Biochemist: The design is an antibody Fv against a DUF427 domain-containing protein.

The target sequence is: MKATWNGQIIARSSDTVVVEGNHYFPLESVRQEFLRPSDTHTVCPWKGTASYSTLEVGGERNPDAAWFYPEPKDAARQIRGRVAFWKGVQVQED

The starting design is: VH: EVQLVESGGGLVQPGRSLRLSCTASGFTGNIHKIDWVRQAPGKGLEWVAEIITSVIYTHTEYAESVKGRFTISRDDSKSIVYLQMNSLRTEDTALYYCTRTSVEFDSETFYPSMDVWGKGTTVTVSS VL: DIQMTQSPSSVSASVGDRVTITCRASQSVRKKLNWYQQKPGKAPKLLIYKASTLHSGVPSRFSGSGSGTDFTLTISSLQPEDFASYFCQQTGGYPYTFGGGTKVEME

Predicted structure:
């Protein structure tokens, strides 16, 4: 799987976990230079509290385009330490 | 000069605890990934634990043999990584190294490698 | 866990010899394979990463090859400082695992 935005590969791994149709990439597979902090949080009843990151690529920003669960509930423990993408980030098979 | 220096090793009885420290110095960039690797006397290398420090997230991974007993943590204000070792067993006896893991990306994927090693600190667990 | 089978466990060689060490992974690690050198009483030192890329400062007599499950480290002409133990390591998945090592000794 690869995640691409603004002409750059953001993450690439063959070890993604699929939950509700979303690919969760291992944190080590994500290019850290593109990540920016965000104060956005949302609550999922069964996954827990999601945190968000802004992507910045080539001076362009995509607010809250990445999300992750730092402390997922037990039913979602498999997504711990992983990152998912949306908001125009292309997620596709190689 | 870039260095990782381990400390906190010693002789302890089974069931006791030790805390190892890894102090980083001389690095010019961010240190995102630090690992602990151990080597029992006359044996090969065994990966123990990793801490990844991202601008958005800190993540830890553990070998199954230490999960629930060992905790890796980081104090960025002092450039120190800790390995808290609880409920020590005789099979935990080893020379413990800390390592900096560098990650290279290419057009296909990412490639971790341990490009900086400390000299190690000895942990002996014996009655 | 991905098991790494390294062979031989030891080799006796003379200066100038070509030495070949192999590693086999229990499942594909693509090119996520590193080689380390360890001299007695010293920490390991990175030689090769990404299966075939020489780490900075490593002599060109060292070379690595392979992809997937089968990997080779070659020393084209053994030098006196090359008598040491060598370890492969996969980083294709947690836990990272090392081969059992190969001791290269003076004949």
């Amino acid at each position: 799987m690869k995640a691409t935005w603004n002409g750059q590969i953001i993450a690439r791994s063959s070890d993604t976990v699929v939950v509700e149709g979303n690919h969760y990439f291992p944190l080590e597979s994500v290019r850290q230079e593109f990540l920016r902090p965000s104060d956005t949080h949302t609550v999922c009843p069964w996954k827990g509290t999601a945190s968000y990151s802004t992507l910045e690529v080539g001076g362009e920003r995509n607010p809250d385009a990445a999300w992750f669960y730092p402390e997922p509930k037990d039913a979602a423990r498999q997504i711990r330490g992983r990152v998912a993408f949306w908001k125009g980030v292309q997620v596709q098979e190689d | 000069e870039v260095q990782l220096v381990e400390s906190g090793g010693g002789l302890v009885q089974p069931g006791r605890s030790l805390r190892l420290s890894c102090t980083a110095s001389g690095f010019t960039g961010n240190i995102h990934k630090i690992d602990w690797v151990r080597q029992a006397p006359g044996k090969g290398l065994e990966w123990v634990a990793e801490i990844i420090t991202s601008v958005i997230y800190t993540h830890t991974e553990y070998a199954e043999s230490v999960k629930g007993r060992f905790t890796i943590s980081r104090d960025d204000s002092k450039s120190i990584v800790y390995l808290q070792m609880n409920s020590l067993r005789t099979e935990d006896t080893a020379l413990y190294y800390c390592t900096r893991t560098s990650v290279e990306f290419d057009s296909e994927t990412f490639y971790p490698s341990m490009d900086v090693w400390g000299k190690g600190t000895t942990v002996t667990v014996s009655s | 866990d991905i098991q790494m089978t390294q062979s031989p466990s030891s080799v006796s060689a003379s200066v100038g010899d070509r030495v070949t060490i192999t590693c086999r992974a229990s499942q594909s690690v693509r090119k996520k394979l590193n080689w380390y050198q360890q001299k007695p009483g010293k920490a390991p030192k990175l030689l090769i990463y990404k299966a075939s890329t020489l780490h900075s400062g490593v002599p060109s007599r060292f070379s690595g090859s392979g992809s997937g499950t089968d990997f080779t480290l070659t020393i084209s002409s053994l030098q006196p400082e090359d008598f040491a133990s060598y370890f492969c390591q996969q980083t294709g998945g947690y836990p990272y695992t090392f081969g059992g090592g190969t001791k290269v000794e003076m004949e």

How does it sit?

Structural biologist: Every structure and binding effect here is computed, not measured. Numbering is sequential along each chain; antibody residues are marked heavy or light, and the rest are the target's.

Heavy CDR2 covers a hydrophobic patch including Leu27, Leu35 and Phe68, while heavy CDR3 reaches Arg12 and Ser29. Glu28 forms a salt bridge with heavy Lys33 and hydrogen-bonds to light Tyr94 and light Tyr96, but also lies near the like charge of heavy Glu50.

Biochemist: The first trial is light Y94N, replacing a tyrosine that also rests against Glu28. Any binding benefit?

Structural biologist: Yes, a predicted benefit, so this becomes the parent sequence for the next mutation. The asparagine makes no lasting contact and heavy Lys33 trades its salt bridge for packing, but Arg80 gains a salt bridge with heavy Glu61 and a hydrogen bond with heavy Thr60's backbone. Removing the ring may let the antibody settle toward Arg80.

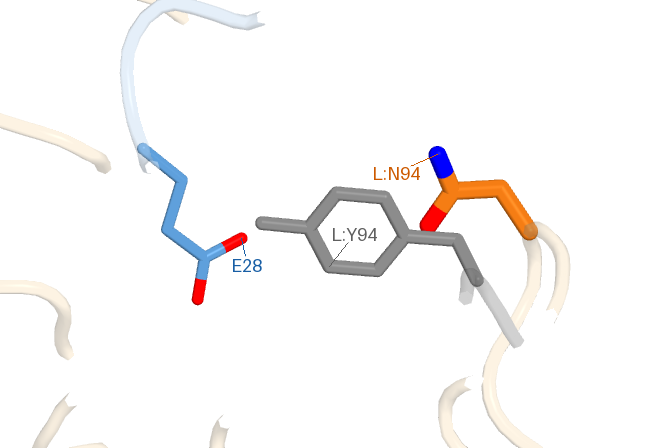
Light Y94N near Glu28, with the old side chain gray, the new one orange and target residues blue. These views use one predicted model apiece and draw its polar contacts as dashes; the text counts only contacts that most of the models share.

Biochemist: Light Arg30 hydrogen-bonds to Ser14. Does light R30L bring stronger binding?

Structural biologist: No; predicted binding matches the parent sequence, which stays. Leucine only grazes Ser14, suggesting that bond is dispensable.

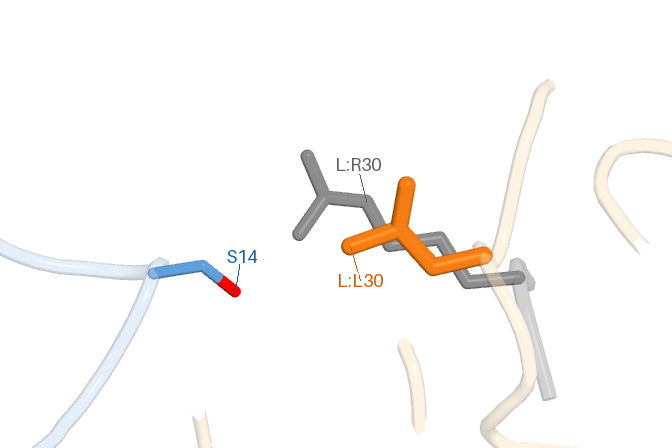
Light R30L beside Ser14.

Biochemist: Heavy Lys33 lies against Glu28. Is heavy K33E a downgrade?

Structural biologist: Yes, a predicted downgrade, and it is dropped. No reliable pose emerges, so the contacts are unknown, but another carboxylate near Glu28 and heavy Glu50 would plausibly be repelled.

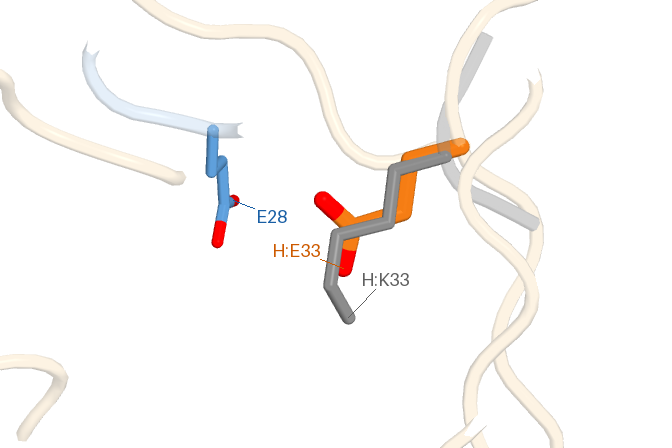
Heavy K33E with Glu28.

Biochemist: Heavy Thr109 hydrogen-bonds to Ser14's backbone and side chain. Would heavy T109D bind weaker or stronger?

Structural biologist: Stronger, by prediction, and it is kept. Aspartate preserves both bonds and packs against Ser13 and Ser14, while light Arg30 also closes on Ser14; heavy Val103 leaves Glu28. A carboxylate may be the better hydrogen-bond acceptor here.

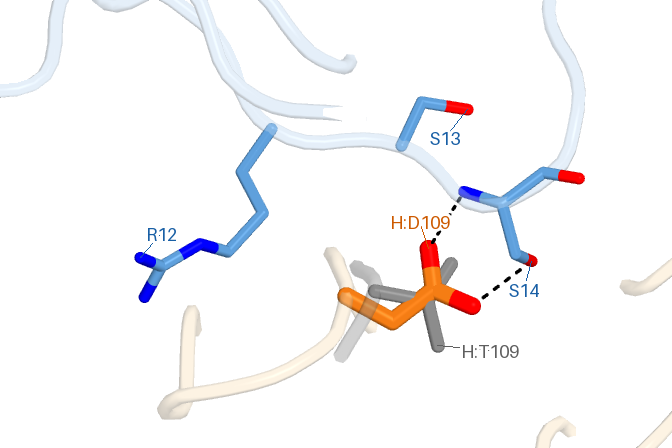
Heavy T109D with Arg12, Ser13 and Ser14.

Biochemist: Heavy Ile52 touches Leu27, and heavy His59 touches Arg80 and Gly81. Is heavy I52V with H59E likely to hurt?

Structural biologist: Yes, the pair is predicted to hurt, so neither is kept. Both positions retain their partners, the glutamate forms a salt bridge with Arg80, and heavy Tyr57 hydrogen-bonds to Arg82's backbone. These contacts don't explain the decline.

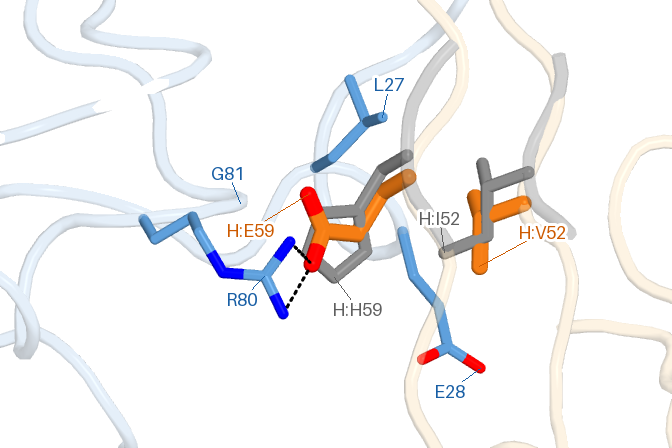
Heavy I52V and H59E with Leu27, Glu28, Arg80 and Gly81.

Biochemist: Heavy Val55 contacts Leu35 and Pro37, heavy Tyr57 covers Leu27, Phe68 and Pro70, and heavy Ser107's backbone bonds to Arg12. Any benefit from heavy V55W, Y57V and S107W together?

Structural biologist: None; the set is a predicted liability and is discarded. The Arg12 bond survives, but heavy Trp55 loses Leu35 and heavy Val57 loses Pro70. The resized side chains may fit the hydrophobic patch poorly, though no single mutation can be blamed.

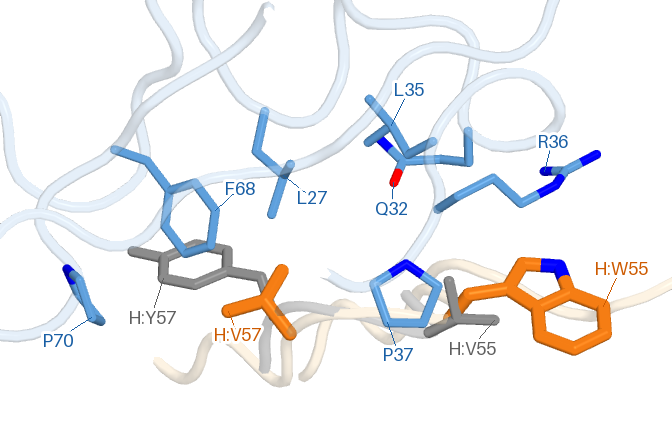
Heavy V55W and Y57V with Leu27, Leu35, Pro37, Phe68 and Pro70.

Biochemist: Heavy Y57M replaces that same tyrosine, and heavy P112K a proline that just brushes Glu28. Do they strengthen binding together?

Structural biologist: Yes, stronger binding is predicted, and both carry forward. Methionine keeps the tyrosine's partners and adds Gly81, while lysine lies along Glu28 and forms a salt bridge. Heavy Ile56 gains Leu27, and heavy Asp109 loses Ser13. Flexible hydrophobic packing and charge pairing could each contribute.

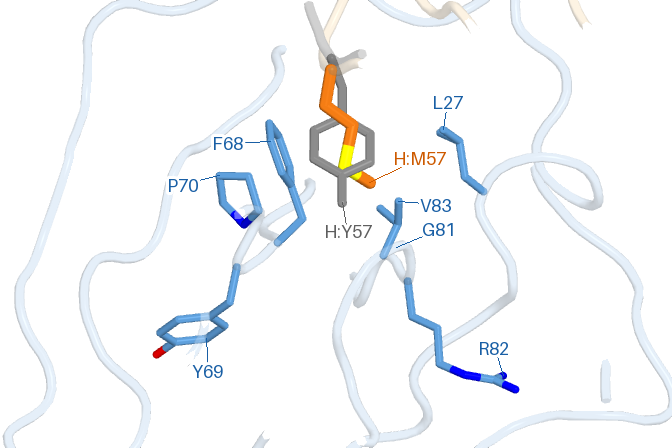
Heavy Y57M with Leu27, Phe68, Pro70 and Gly81.

Biochemist: Heavy Ile52 rests on Leu27, and light Lys32 skims Ser14. Is heavy I52Y with light K32L a downgrade?

Structural biologist: No, a predicted lateral move, and the parent sequence stands. Tyrosine touches Leu27 and Glu28; leucine has no stable partner. Heavy CDR3 exchanges some contacts, reaching Ile9 and Ala11, so gains and losses may cancel.

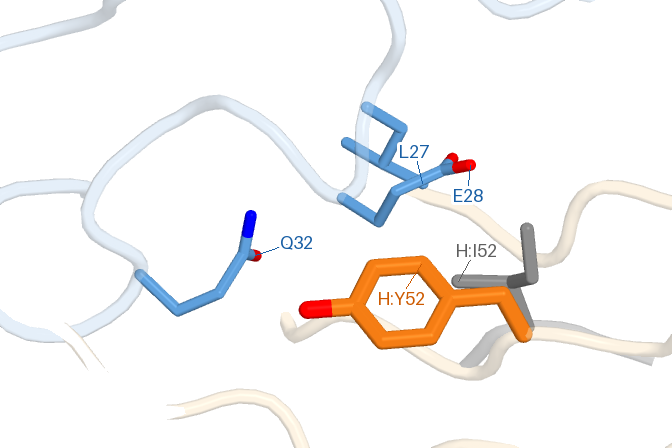
Heavy I52Y with Leu27, Glu28 and Gln32.

Biochemist: Heavy Asp106 and heavy Ser107 both hydrogen-bond to Arg12 through their backbones. Would heavy D106A with S107G bind weaker or stronger?

Structural biologist: Probably neither; predicted binding is roughly equal, and the pair is set aside. Alanine loses its bond while glycine keeps its own, so neither original side chain seems essential.

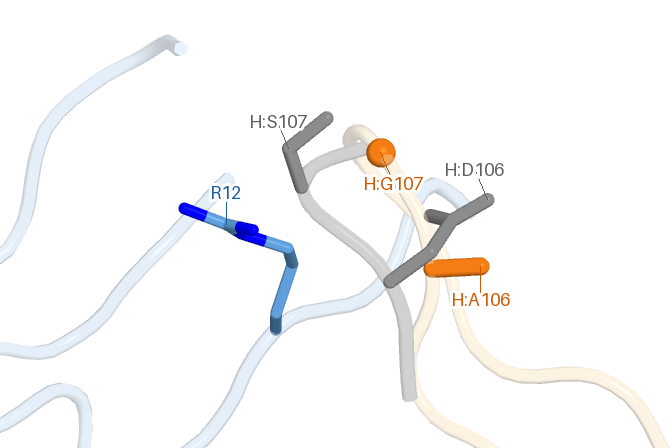
Heavy D106A and S107G near Arg12.

Biochemist: Heavy Phe110 sits against Ser13, Pro26, Glu28 and Ser29. Is heavy F110Y likely to hurt?

Structural biologist: No, the modelled interaction stays about the same, and the parent sequence is unchanged. Tyrosine meets the same residues, suggesting the ring does the work.

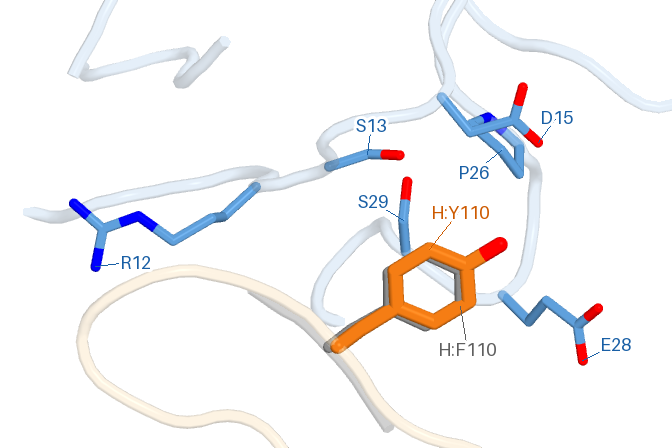
Heavy F110Y with Ser13, Pro26, Glu28 and Ser29.

Biochemist: Heavy Lys33 contacts Glu28, and heavy His59 contacts Arg80 and Gly81. Any benefit from heavy K33R with H59Q?

Structural biologist: No predicted benefit or harm, so neither is adopted. Arginine forms a salt bridge with Glu28, which is no longer close to heavy Glu50. However, heavy Lys112 stops packing there, and glutamine only skims Leu27, Arg80 and Gly81. Looser packing may offset better electrostatics.

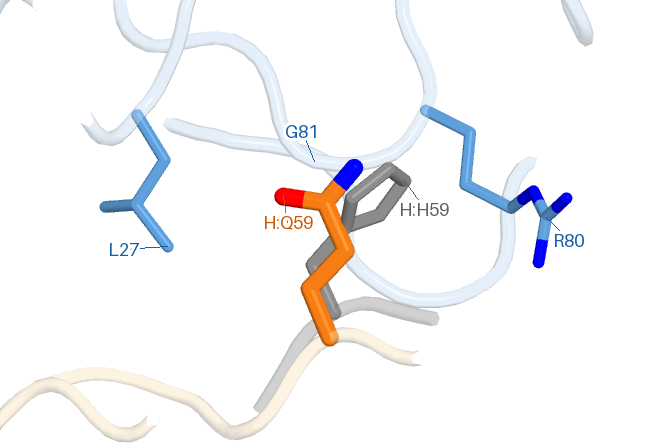
Heavy H59Q with Leu27, Arg80 and Gly81.

Biochemist: Heavy Ser54 touches Leu27 and hydrogen-bonds to Gln32. Does heavy S54Q bring stronger binding?

Structural biologist: No, predicted binding weakens, so serine stays. Glutamine touches both residues without the hydrogen bond, and heavy Val55 loses Leu35. This spot probably suits a short polar side chain.

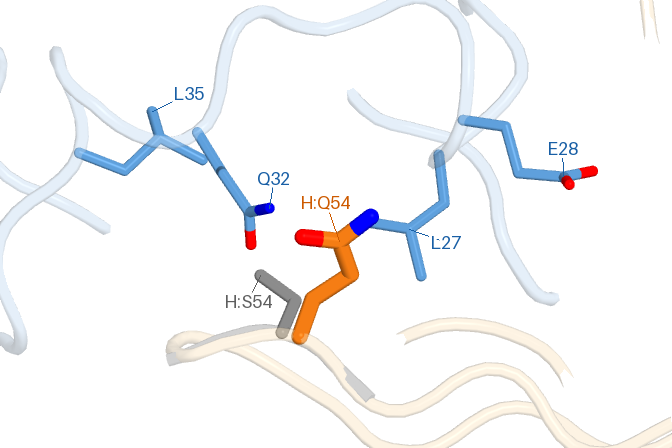
Heavy S54Q with Leu27, Gln32 and Leu35.

Biochemist: Heavy Phe110 still sits by Pro26 and its neighbors, light Lys32 grazes Ser14, and light Tyr96 grazes Glu28. Is heavy F110Y with light K32T and light Y96F a downgrade?

Structural biologist: No, the prediction is essentially level, and the parent sequence holds. Heavy Tyr110 misses Pro26 here, and both light positions lose their faint contacts, which apparently matter little.

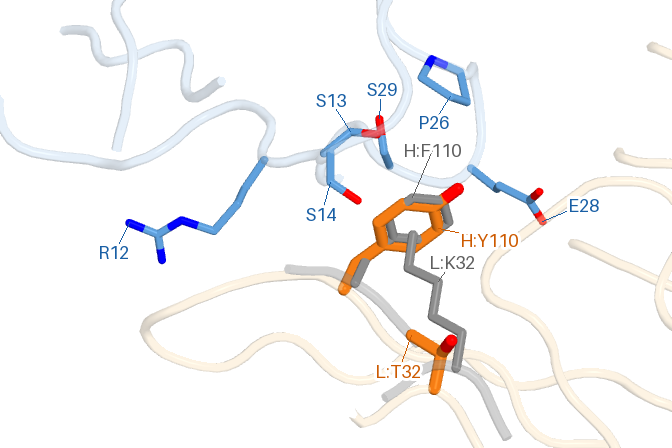
Heavy F110Y and light K32T with Ser13, Ser14, Pro26, Glu28 and Ser29.

Biochemist: Now heavy F110Y comes with heavy K33I and S107D, at positions contacting Glu28 and Arg12 respectively. Weaker or stronger?

Structural biologist: Stronger is the prediction, and all three join the parent sequence. Tyrosine keeps the ring's contacts, aspartate keeps the backbone bond, and isoleucine hardly reaches Glu28. Heavy Asn30 and heavy Ile31 replace heavy His32 against Gln32, with heavy Ile31 also meeting Glu28. Since heavy F110Y alone is neutral, the gain may reflect a repositioned heavy CDR1 or negative charge near Arg12, but neither is isolated.

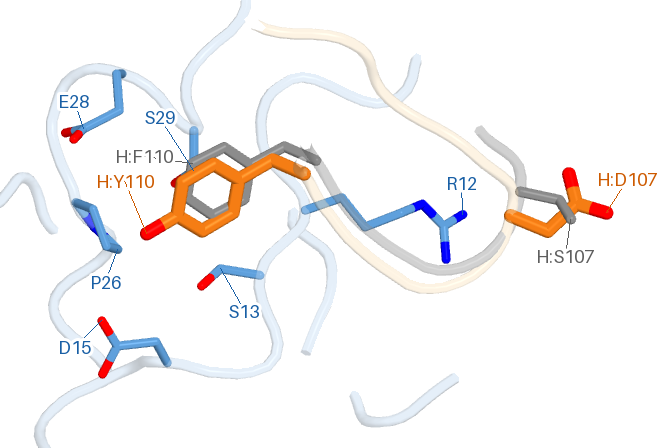
Heavy S107D and F110Y with Arg12, Ser13, Pro26, Glu28 and Ser29.

Biochemist: Heavy Met57 covers Leu27, Phe68, Pro70 and Gly81. Would heavy M57L hurt?

Structural biologist: No, the predicted interaction is much the same; methionine stays. Leucine loses only Pro70, suggesting that contact is optional.

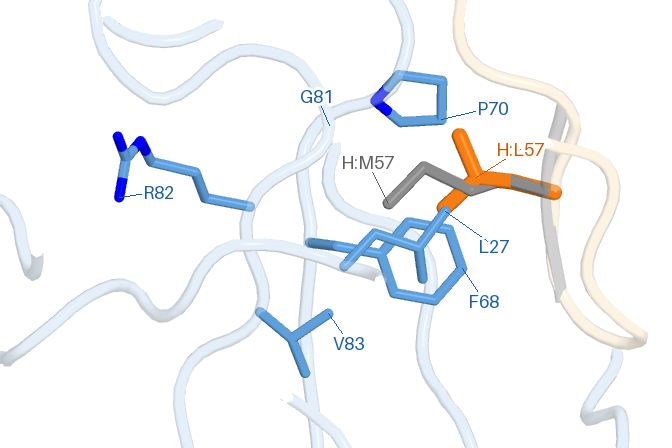
Heavy M57L with Leu27, Phe68, Pro70 and Gly81.

Biochemist: Heavy Ile56 nestles among Leu27, Leu35 and Phe68, and heavy Tyr110 against Ser13, Pro26, Glu28 and Ser29. Any benefit from heavy I56T with Y110L?

Structural biologist: None. It is a large predicted liability and is rejected. Threonine loses Leu27, and leucine loses Ser13 and Pro26. Nearby, Gln32's hydrogen bond moves from heavy Ser54 to heavy Val55's backbone, heavy Met57 leaves Pro70, and heavy Val103 leaves Glu28. Polarity in the hydrophobic patch and loss of the ring could both be costly.

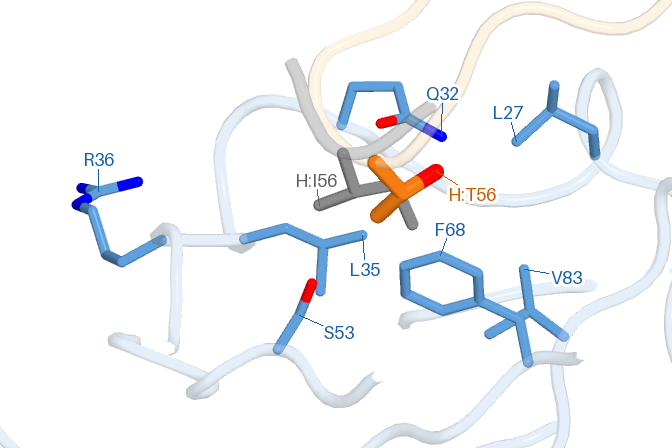
Heavy I56T with Leu27, Gln32, Leu35 and Phe68.

Biochemist: Heavy Asn30 touches Gln32. Does heavy N30H strengthen binding?

Structural biologist: No; computed binding matches the parent sequence, so asparagine remains. Histidine keeps Gln32 and adds Glu33, perhaps too peripheral a contact to matter.

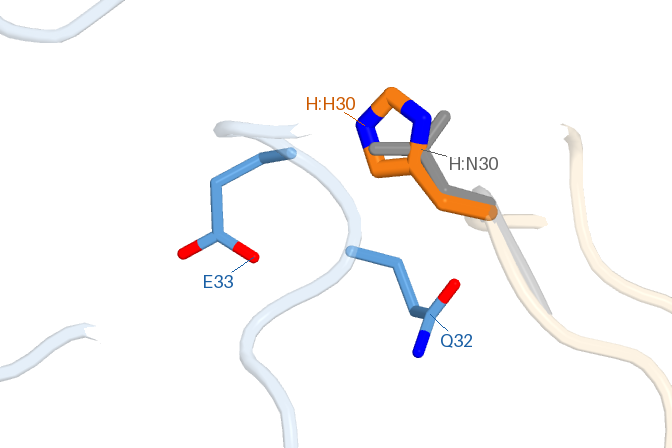
Heavy N30H with Gln32 and Glu33.

Biochemist: Light Lys31 has no consistent target contact. Is light K31T a downgrade?

Structural biologist: No, a predicted sideways step, and it is not kept. Heavy Asp109 regains Ser13, but threonine also stays clear of the target, which probably explains the indifference.

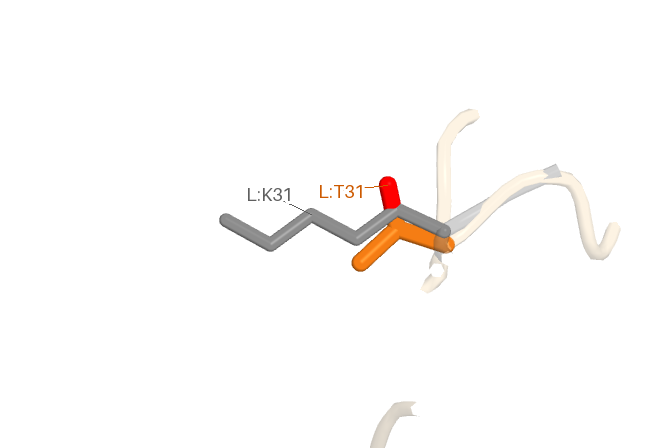
Light K31T, with no target residue near enough to draw.

Biochemist: Which design is best overall?

Structural biologist: The one carrying light Y94N and heavy K33I, Y57M, S107D, T109D, F110Y and P112K. It is predicted to bind far better than the start, with a confidently modelled interface.

Its sequence is: VH: EVQLVESGGGLVQPGRSLRLSCTASGFTGNIHIIDWVRQAPGKGLEWVAEIITSVIMTHTEYAESVKGRFTISRDDSKSIVYLQMNSLRTEDTALYYCTRTSVEFDDEDYYKSMDVWGKGTTVTVSS VL: DIQMTQSPSSVSASVGDRVTITCRASQSVRKKLNWYQQKPGKAPKLLIYKASTLHSGVPSRFSGSGSGTDFTLTISSLQPEDFASYFCQQTGGNPYTFGGGTKVEME

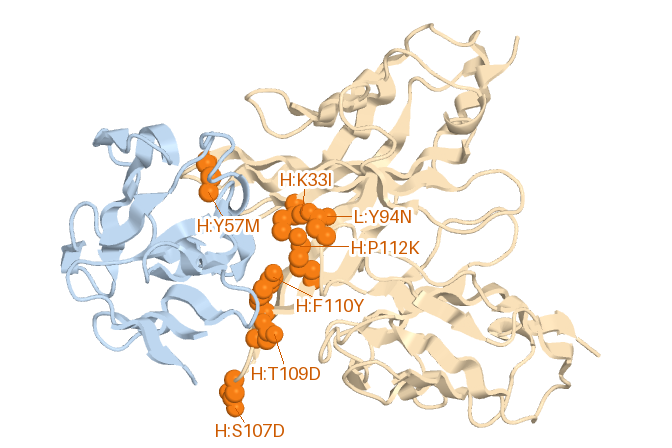
The final complex, with the target pale blue, the antibody pale orange and side chains differing from the start as orange spheres.

Biochemist: What does this target want from a binder?

Structural biologist: The predictions favor an interface carried by heavy CDR2 and CDR3. Over Leu27, Leu35 and Phe68, they favor hydrophobic side chains: heavy Ile52, Val55 and Ile56, with methionine or leucine at heavy 57, beside a small heavy Ser54 bonding to Gln32. In heavy CDR3, they favor aspartate at 109 for Ser14, an aromatic ring at 110 near Pro26, and probably lysine at 112 for Glu28. Arg12 is held through backbone bonds, and Arg80 by heavy residues 59 to 61. The light chain contributes little directly, and asparagine is preferred to tyrosine at light 94.

They disfavor glutamate at heavy 33 and glutamine at heavy 54. Among heavy-chain combinations, they argue against I52V with H59E, V55W with Y57V and S107W, and above all a polar residue at 56 together with loss of the ring at 110.